Side-chain edits in a nanobody against a fungal L-fucose mutarotase

A surface crowded with charged side chains is hard to grip, because each charge that gives up water needs a suitable partner in return. The site considered here, on L-fucose mutarotase from the Colletotrichum graminicola species complex, mixes acidic and basic residues across a strand, a helix and several loops. All structures and binding changes come from computation, and none is measured.

Target sequence: MTLKGISPVISPDLLKILAQMGQGDEIVLGDAHFPAHSLCPPHVPILRADGITISRLLAGITPLLDLDNSGVPVVMIEPAKNDTYDASVEDDFRFSLKYDGEVAKTDRAAFYGRAKKAYAIVVTGENRKYSSVILKKGASSPYPKRKSNQTSHL

Starting nanobody: QVQLVESGGGSVQAGGSLRLSCAASGYVNGIIIIGWFRQAPGKEREGVAALIAKDDITYYADSVKGRFTVSLDNAKNTVYLQMNSLKPEDTALYYCAASVIIGKEENVVIVRRYWGQGTQVTVSA

The predicted pose of the binder on its target:
Amino acid sequence: MTLKGISPVISPDLLKILAQMGQGDEIVLGDAHFPAHSLCPPHVPILRADGITISRLLAGITPLLDLDNSGVPVVMIEPAKNDTYDASVEDDFRFSLKYDGEVAKTDRAAFYGRAKKAYAIVVTGENRKYSSVILKKGASSPYPKRKSNQTSHL
Amino acid sequence: QVQLVESGGGSVQAGGSLRLSCAASGYVNGIIIIGWFRQAPGKEREGVAALIAKDDITYYADSVKGRFTVSLDNAKNTVYLQMNSLKPEDTALYYCAASVIIGKEENVVIVRRYWGQGTQVTVSA
């Protein structure tokens, strides 16, 4: 479905989810290794974005979703020690989100524990390992202004 | 904190070479990935090359593969970008950027991105 001003990667169902999420709600974009159906309770919506990479989906989501600014709104999985992985994933996501703030990286168990409490899960066609990402929605505010070199308060 | 300072930019004719340097200082032990990005006038910033500090694994944009080489001198905490066979399309402001661990508690690692101020590369036909 195509609407003016809305990226074609955003399905009607995803658009509905993004509009319905409140401040503090989280959405998960799962890579090909993310076990959405076995992990999440039946009431958590699972949307499909087959054949769409997480970076492309993030670029479509970015103008539609305000990220939380009271904590760290971007959460990824810390790669296992001694595993090979594509280190460019974080950079790709930062550029797609236009996000220069902090990123939290957790072990897989902690990530999964957080993800199953999400407002919604999107299954994507992303093949790179450790590419699943959680986004936390913030308060809606007028855009487009966003500082690129924000000081983080930890 | 981490400070990144680029140098080595300039003007060169097509087919020429330049070597960019990015000197890192401050809390350099926390750097996990360091790389080069570029932004041409009127275009979005794009990744050029990146290096995982621990393993010396490198990544390149398709547009620069075979022409550019990223490397690290650990003794000087300096990353280099050797740019060969330069084309007018490579004209851009080149930035060094690093992802740095700034906090570590139990099962959570906090990563912050730092940017240099950029160095101009101009390639004339």

Residues are numbered sequentially along each chain, without an antibody numbering scheme. At the start, the binder's CDR3 pairs with the target strand V103 to T106, CDR2 lies against the target loop around Y85, and framework residues meet the target helix at D91 and F95. Each candidate is made from the best design so far and compared with it.

The S99K variant's predicted affinity for the target decreases sharply. The original CDR3 serine hydrogen-bonds to target E90. Lysine might suit that acid, but the variant cannot be placed reliably on the target, so no contacts explain the loss. The starting design is retained.

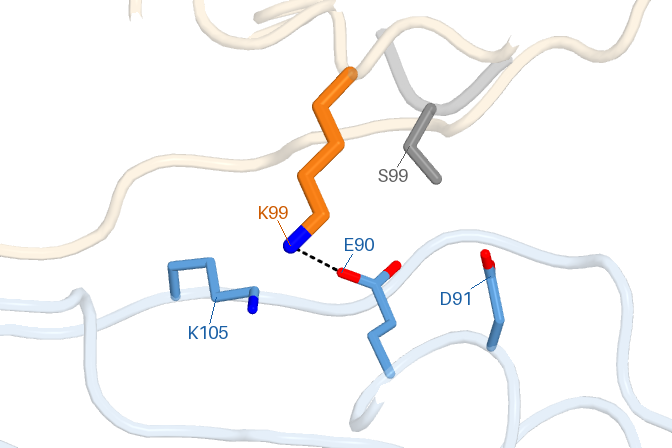
Binder edit S99K near target E90, D91 and K105, with the old side chain gray, the new one orange and target residues blue. These views use one predicted model apiece and draw its polar contacts as dashes; the text follows the consensus of the predictions, so the two can differ.

The modelled interaction between the target and the I110V variant suffers. In CDR3, isoleucine rests against target E102 and A104, whereas valine reaches only E102. The missing methyl group probably leaves the strand less well covered, and the edit is dropped.

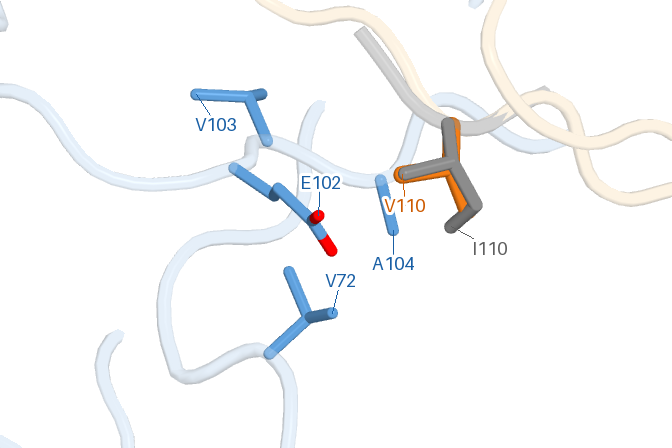
Binder edit I110V with target V72, E102, V103 and A104.

Under V108M and V109I, the predicted affinity of this binder moves upward. Methionine keeps the valine's contact with target T106 and extends to A104. Isoleucine preserves the backbone hydrogen bond to target K105 and packs against both K105 and E78, while binder N107 gains contact with target A110. The larger CDR3 side chains appear to cover more of the strand and its surroundings, and both edits are carried forward.

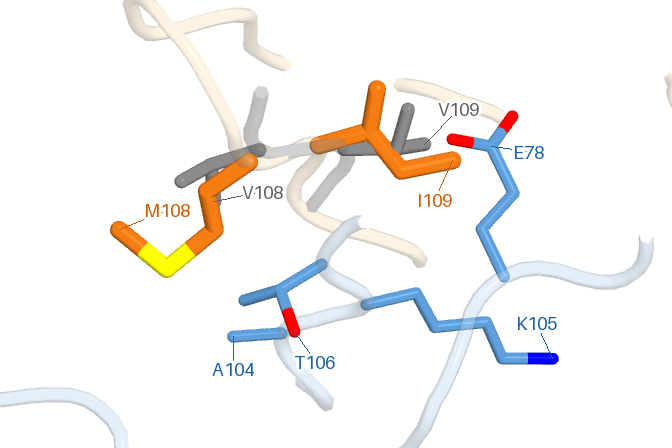
Binder edits V108M and V109I with target E78, A104, K105 and T106.

The I109V variant's affinity for the target is predicted to decrease. Valine still pairs with and touches target K105 but falls short of E78. This reversal isolates a contribution from binder I109, plausibly through packing on the glutamate's nonpolar stem. Isoleucine stays.

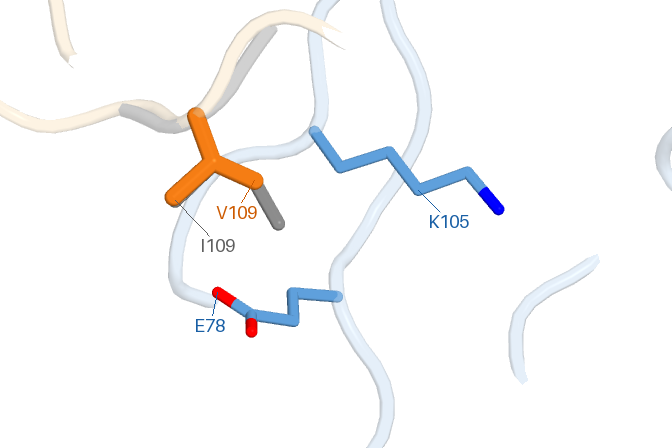
Binder edit I109V with target E78 and K105.

With N107E and R113L in CDR3, the computed interaction suffers badly. Binder N107 had paired with the backbone of target D107, and binder R113 had formed a salt bridge with target D91. The edits could put like charges together and remove a complementary pair, but without a dependable model of the complex this remains conjecture. Neither is kept.

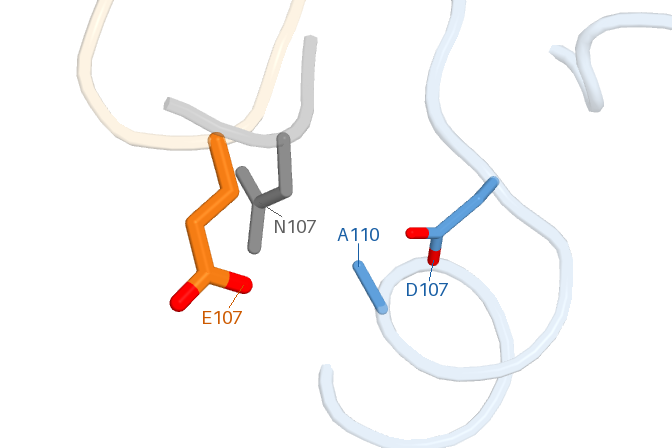
Binder edit N107E with target D107 and A110.

Under Y59I, modelled affinity moves downward. The CDR2 tyrosine lies against target Y85 and D86, while isoleucine touches only A87. A broad aromatic ring seems to fit this loop better than a short branched chain, and tyrosine is retained.

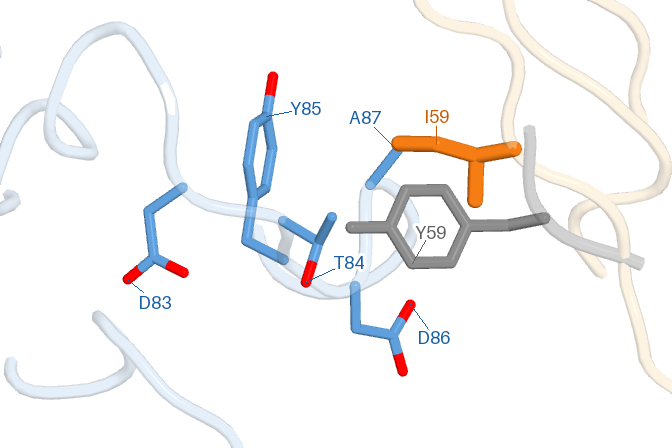
Binder edit Y59I beside the target loop from D83 to A87.

When S99K is made again, now alongside M108 and I109, predicted affinity increases. Lysine replaces the serine's hydrogen bond to target E90 with salt bridges to E90 and D91, a natural match for this acidic helix face. Binder R113 also gains a salt bridge to target D100, although binder R112 loses its own to target E102. The contacts do not explain why the same edit fared so differently before, so its benefit may depend on the surrounding sequence. K99 joins the best design so far.

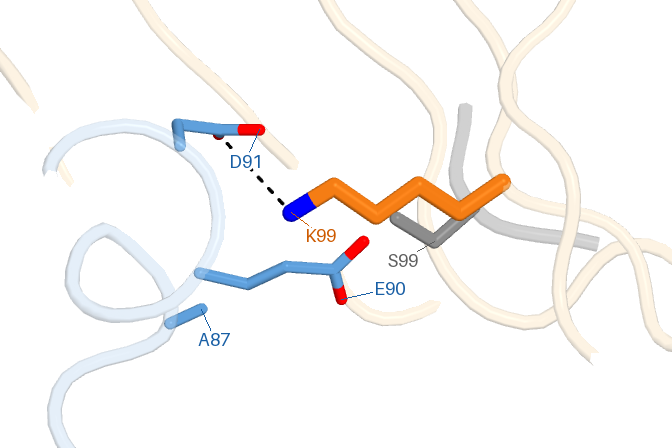
Binder edit S99K with target A87, E90 and D91.

The modelled interaction between the target and the I32L, I52T, K54R variant benefits. In CDR2, K54 had sat near the like charge of target K81. Arginine instead packs against K81, forms a salt bridge with target E78 and hydrogen-bonds to the backbone of target P79 and A80, as its broad guanidinium group allows. Neighboring D55 gains a hydrogen bond to the backbone of target N82. Binder T52 keeps the isoleucine's contact with target Y85, and L32 in CDR1 only grazes target K105. Arginine is the likeliest contributor, though it is not tested alone, and all three edits are carried forward.

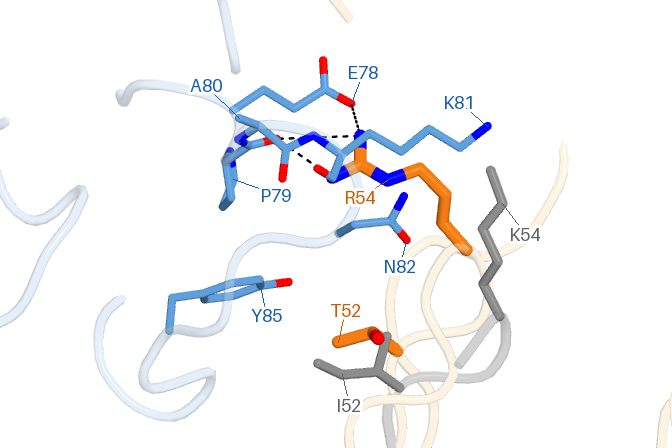
Binder edits K54R and I52T with target E78 to N82 and Y85.

Under I57T, predicted affinity moves downward. The CDR2 isoleucine only brushes target D83 and T84, and threonine makes no lasting contact. Binder R54 also loses its bonds to target E78 and P79, and binder Y59 leaves target D86, suggesting that I57 helps position its neighbors. Isoleucine stays.

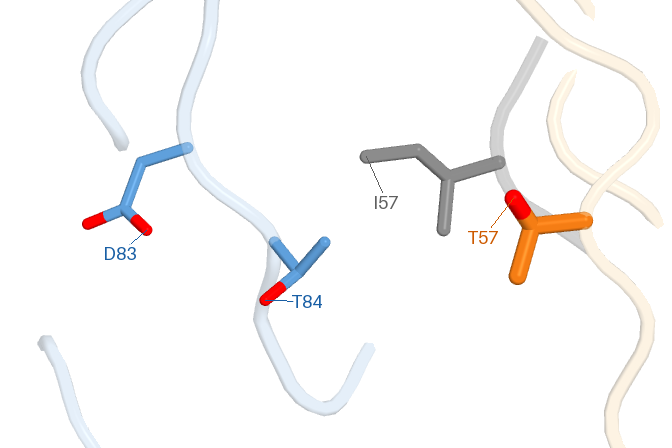
Binder edit I57T with target D83 and T84.

The I57N, Y59L, R112N variant's computed affinity decreases steeply. None of the new side chains holds a steady contact. Lost are the tyrosine's packing along target Y85 to A87, its hydrogen bond to the Y85 backbone, and the salt bridge from binder R112 to target E102, which is present again in the best design so far. The binder also shifts and loses its backbone pairing with target D107. Blame cannot be divided among the edits, and all are discarded.

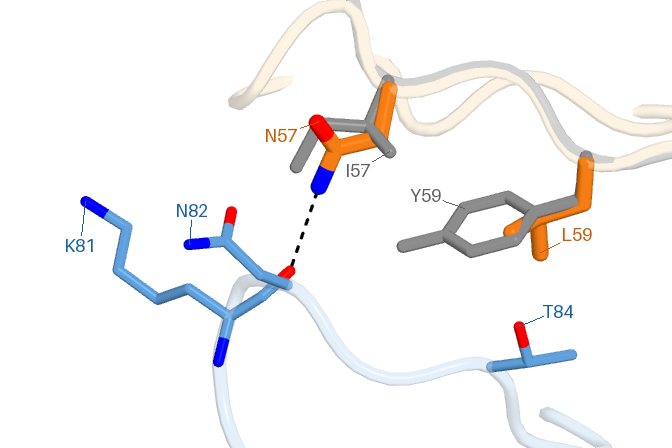
Binder edits Y59L and I57N with target K81, N82 and T84, with the old binder laid onto the new pose.

The predicted interaction between the target and the D55N, I57L, M108L variant suffers severely. The edits alter residues that had bonded to target N82, brushed D83 and T84, and covered A104 and T106, respectively. Each is chemically modest, and no trustworthy binding geometry emerges to explain the loss. The best design so far is unchanged.

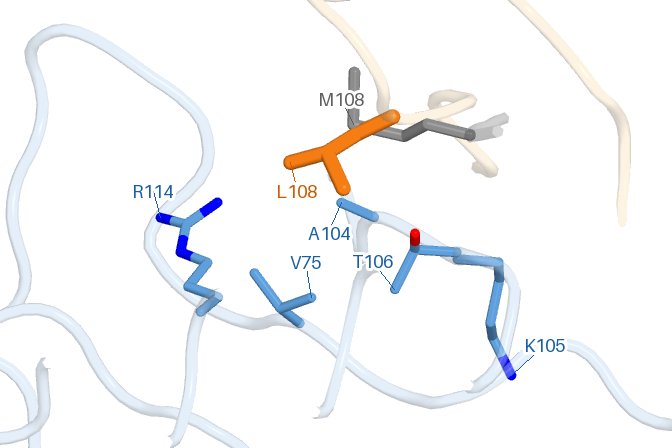
Binder edit M108L with target A104, K105 and T106.

Under Y59G, I109M and R113Y, modelled affinity moves far downward. The edits remove the ring lying on the target's Y85 loop, the branched side chain against target E78 and K105, and the charge pairing with target D91 and D100. The variant's placement is too uncertain to show which matters most, and it is set aside.

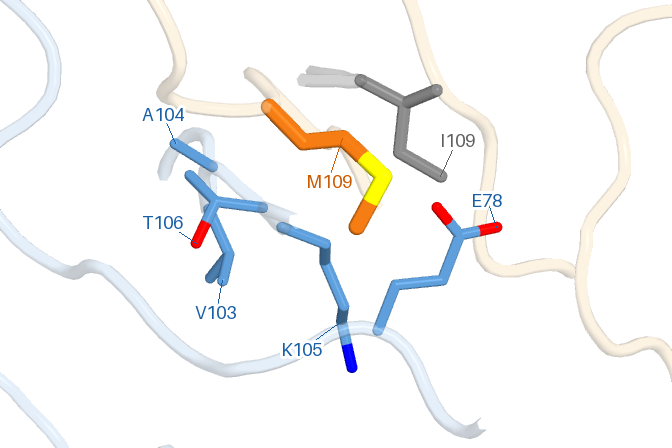
Binder edit I109M with target E78 and V103 to T106, with the variant laid onto the earlier design's pose.

The L32I, R54Q variant's predicted affinity for the target decreases. Binder position 32 loses only a glancing contact with target K105, but glutamine at 54 keeps none of the arginine's contacts with target E78 to K81. The shorter, neutral side chain is the more plausible cause, and neither edit is adopted.

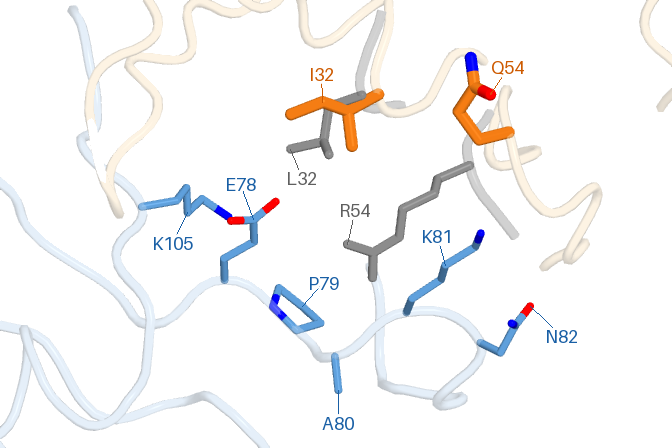
Binder edits R54Q and L32I with target E78 to N82 and K105.

With I33L, R54G and I102L, the computed interaction suffers greatly. Glycine gives up all the arginine's contacts, and binder D55 loses its bond to target N82. In CDR1, L33 loses a light touch on target Y85 and A87, while L102 in CDR3 still rests on target E102. Weakened CDR2 anchoring is again a reasonable inference, and the edits are dropped.

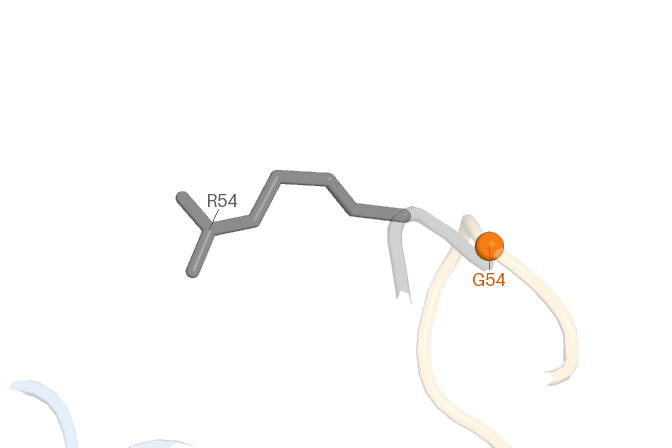
Binder edit R54G, with the old binder laid onto the new pose and no target residue close enough to be drawn.

Under T52D, N107R and R112M, predicted affinity moves sharply downward. Binder R107 keeps the backbone pairing and adds a salt bridge with target D107. However, binder M112 trades the salt bridge to target E102 for packing on G101 and E102, binder D52 hardly reaches target Y85, and binder R54 loses its hold on target P79 to K81. These losses apparently outweigh the new charge pair, and no edit is kept.

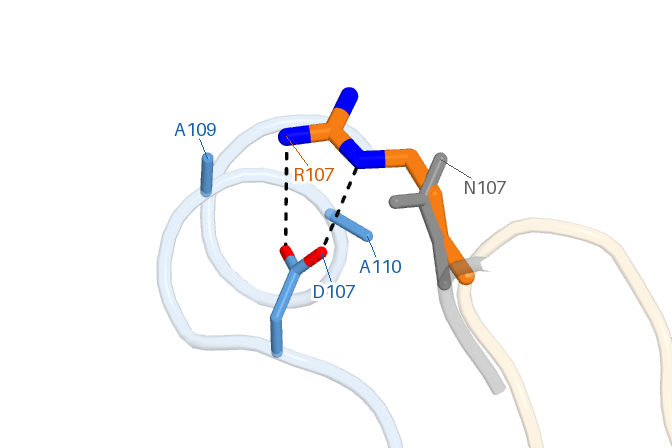
Binder edit N107R with target D107, A109 and A110.

The D55N, I57A, K99N variant's modelled affinity decreases. Binder N99 still reaches target E90 and D91, but through neutral hydrogen bonds in place of salt bridges. Binder N55 loses the bond to target N82, A57 makes no steady contact, and R54 loses its bond to target A80. Both weaker charge pairing and a looser CDR2 may contribute, and the candidate is not adopted.

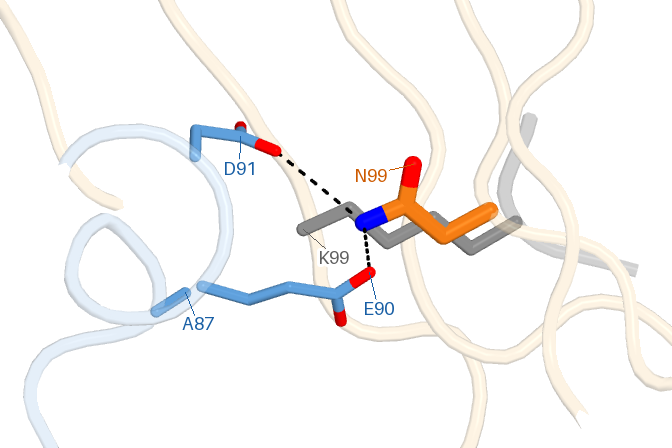
Binder edit K99N with target A87, E90 and D91.

The best design overall carries I32L, I52T, K54R, S99K, V108M and V109I. Its interface is modelled with confidence, and it is predicted to bind far better than the start.

Final nanobody: QVQLVESGGGSVQAGGSLRLSCAASGYVNGILIIGWFRQAPGKEREGVAALTARDDITYYADSVKGRFTVSLDNAKNTVYLQMNSLKPEDTALYYCAAKVIIGKEENMIIVRRYWGQGTQVTVSA

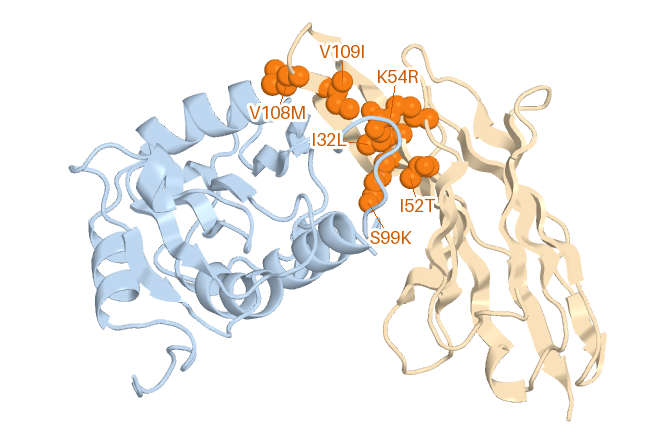
The final complex, with the target pale blue, the binder pale orange and side chains that differ from the start as orange spheres.

Along the target strand, the predictions favor backbone pairing by binder positions 107, 109 and 111, supported by substantial nonpolar side chains. Isoleucine outperforms valine at both 109 and 110, and methionine at 108 covers target A104 and T106, though its contribution is not isolated. Facing the target's acids, they favor long, positive side chains: K99 for E90 and D91, at least with M108 and I109 present, and, on evidence from combined edits, R54 for E78 and the adjacent backbone, R112 for E102, and R113 for D91 and D100. Against the target loop from N82 to A87, they favor the aromatic Y59 and the supporting I57, with D55 bonding to the backbone. They disfavor shrinking these packing residues, neutralizing the positive charges, or adding a salt bridge at the cost of established CDR2 contacts.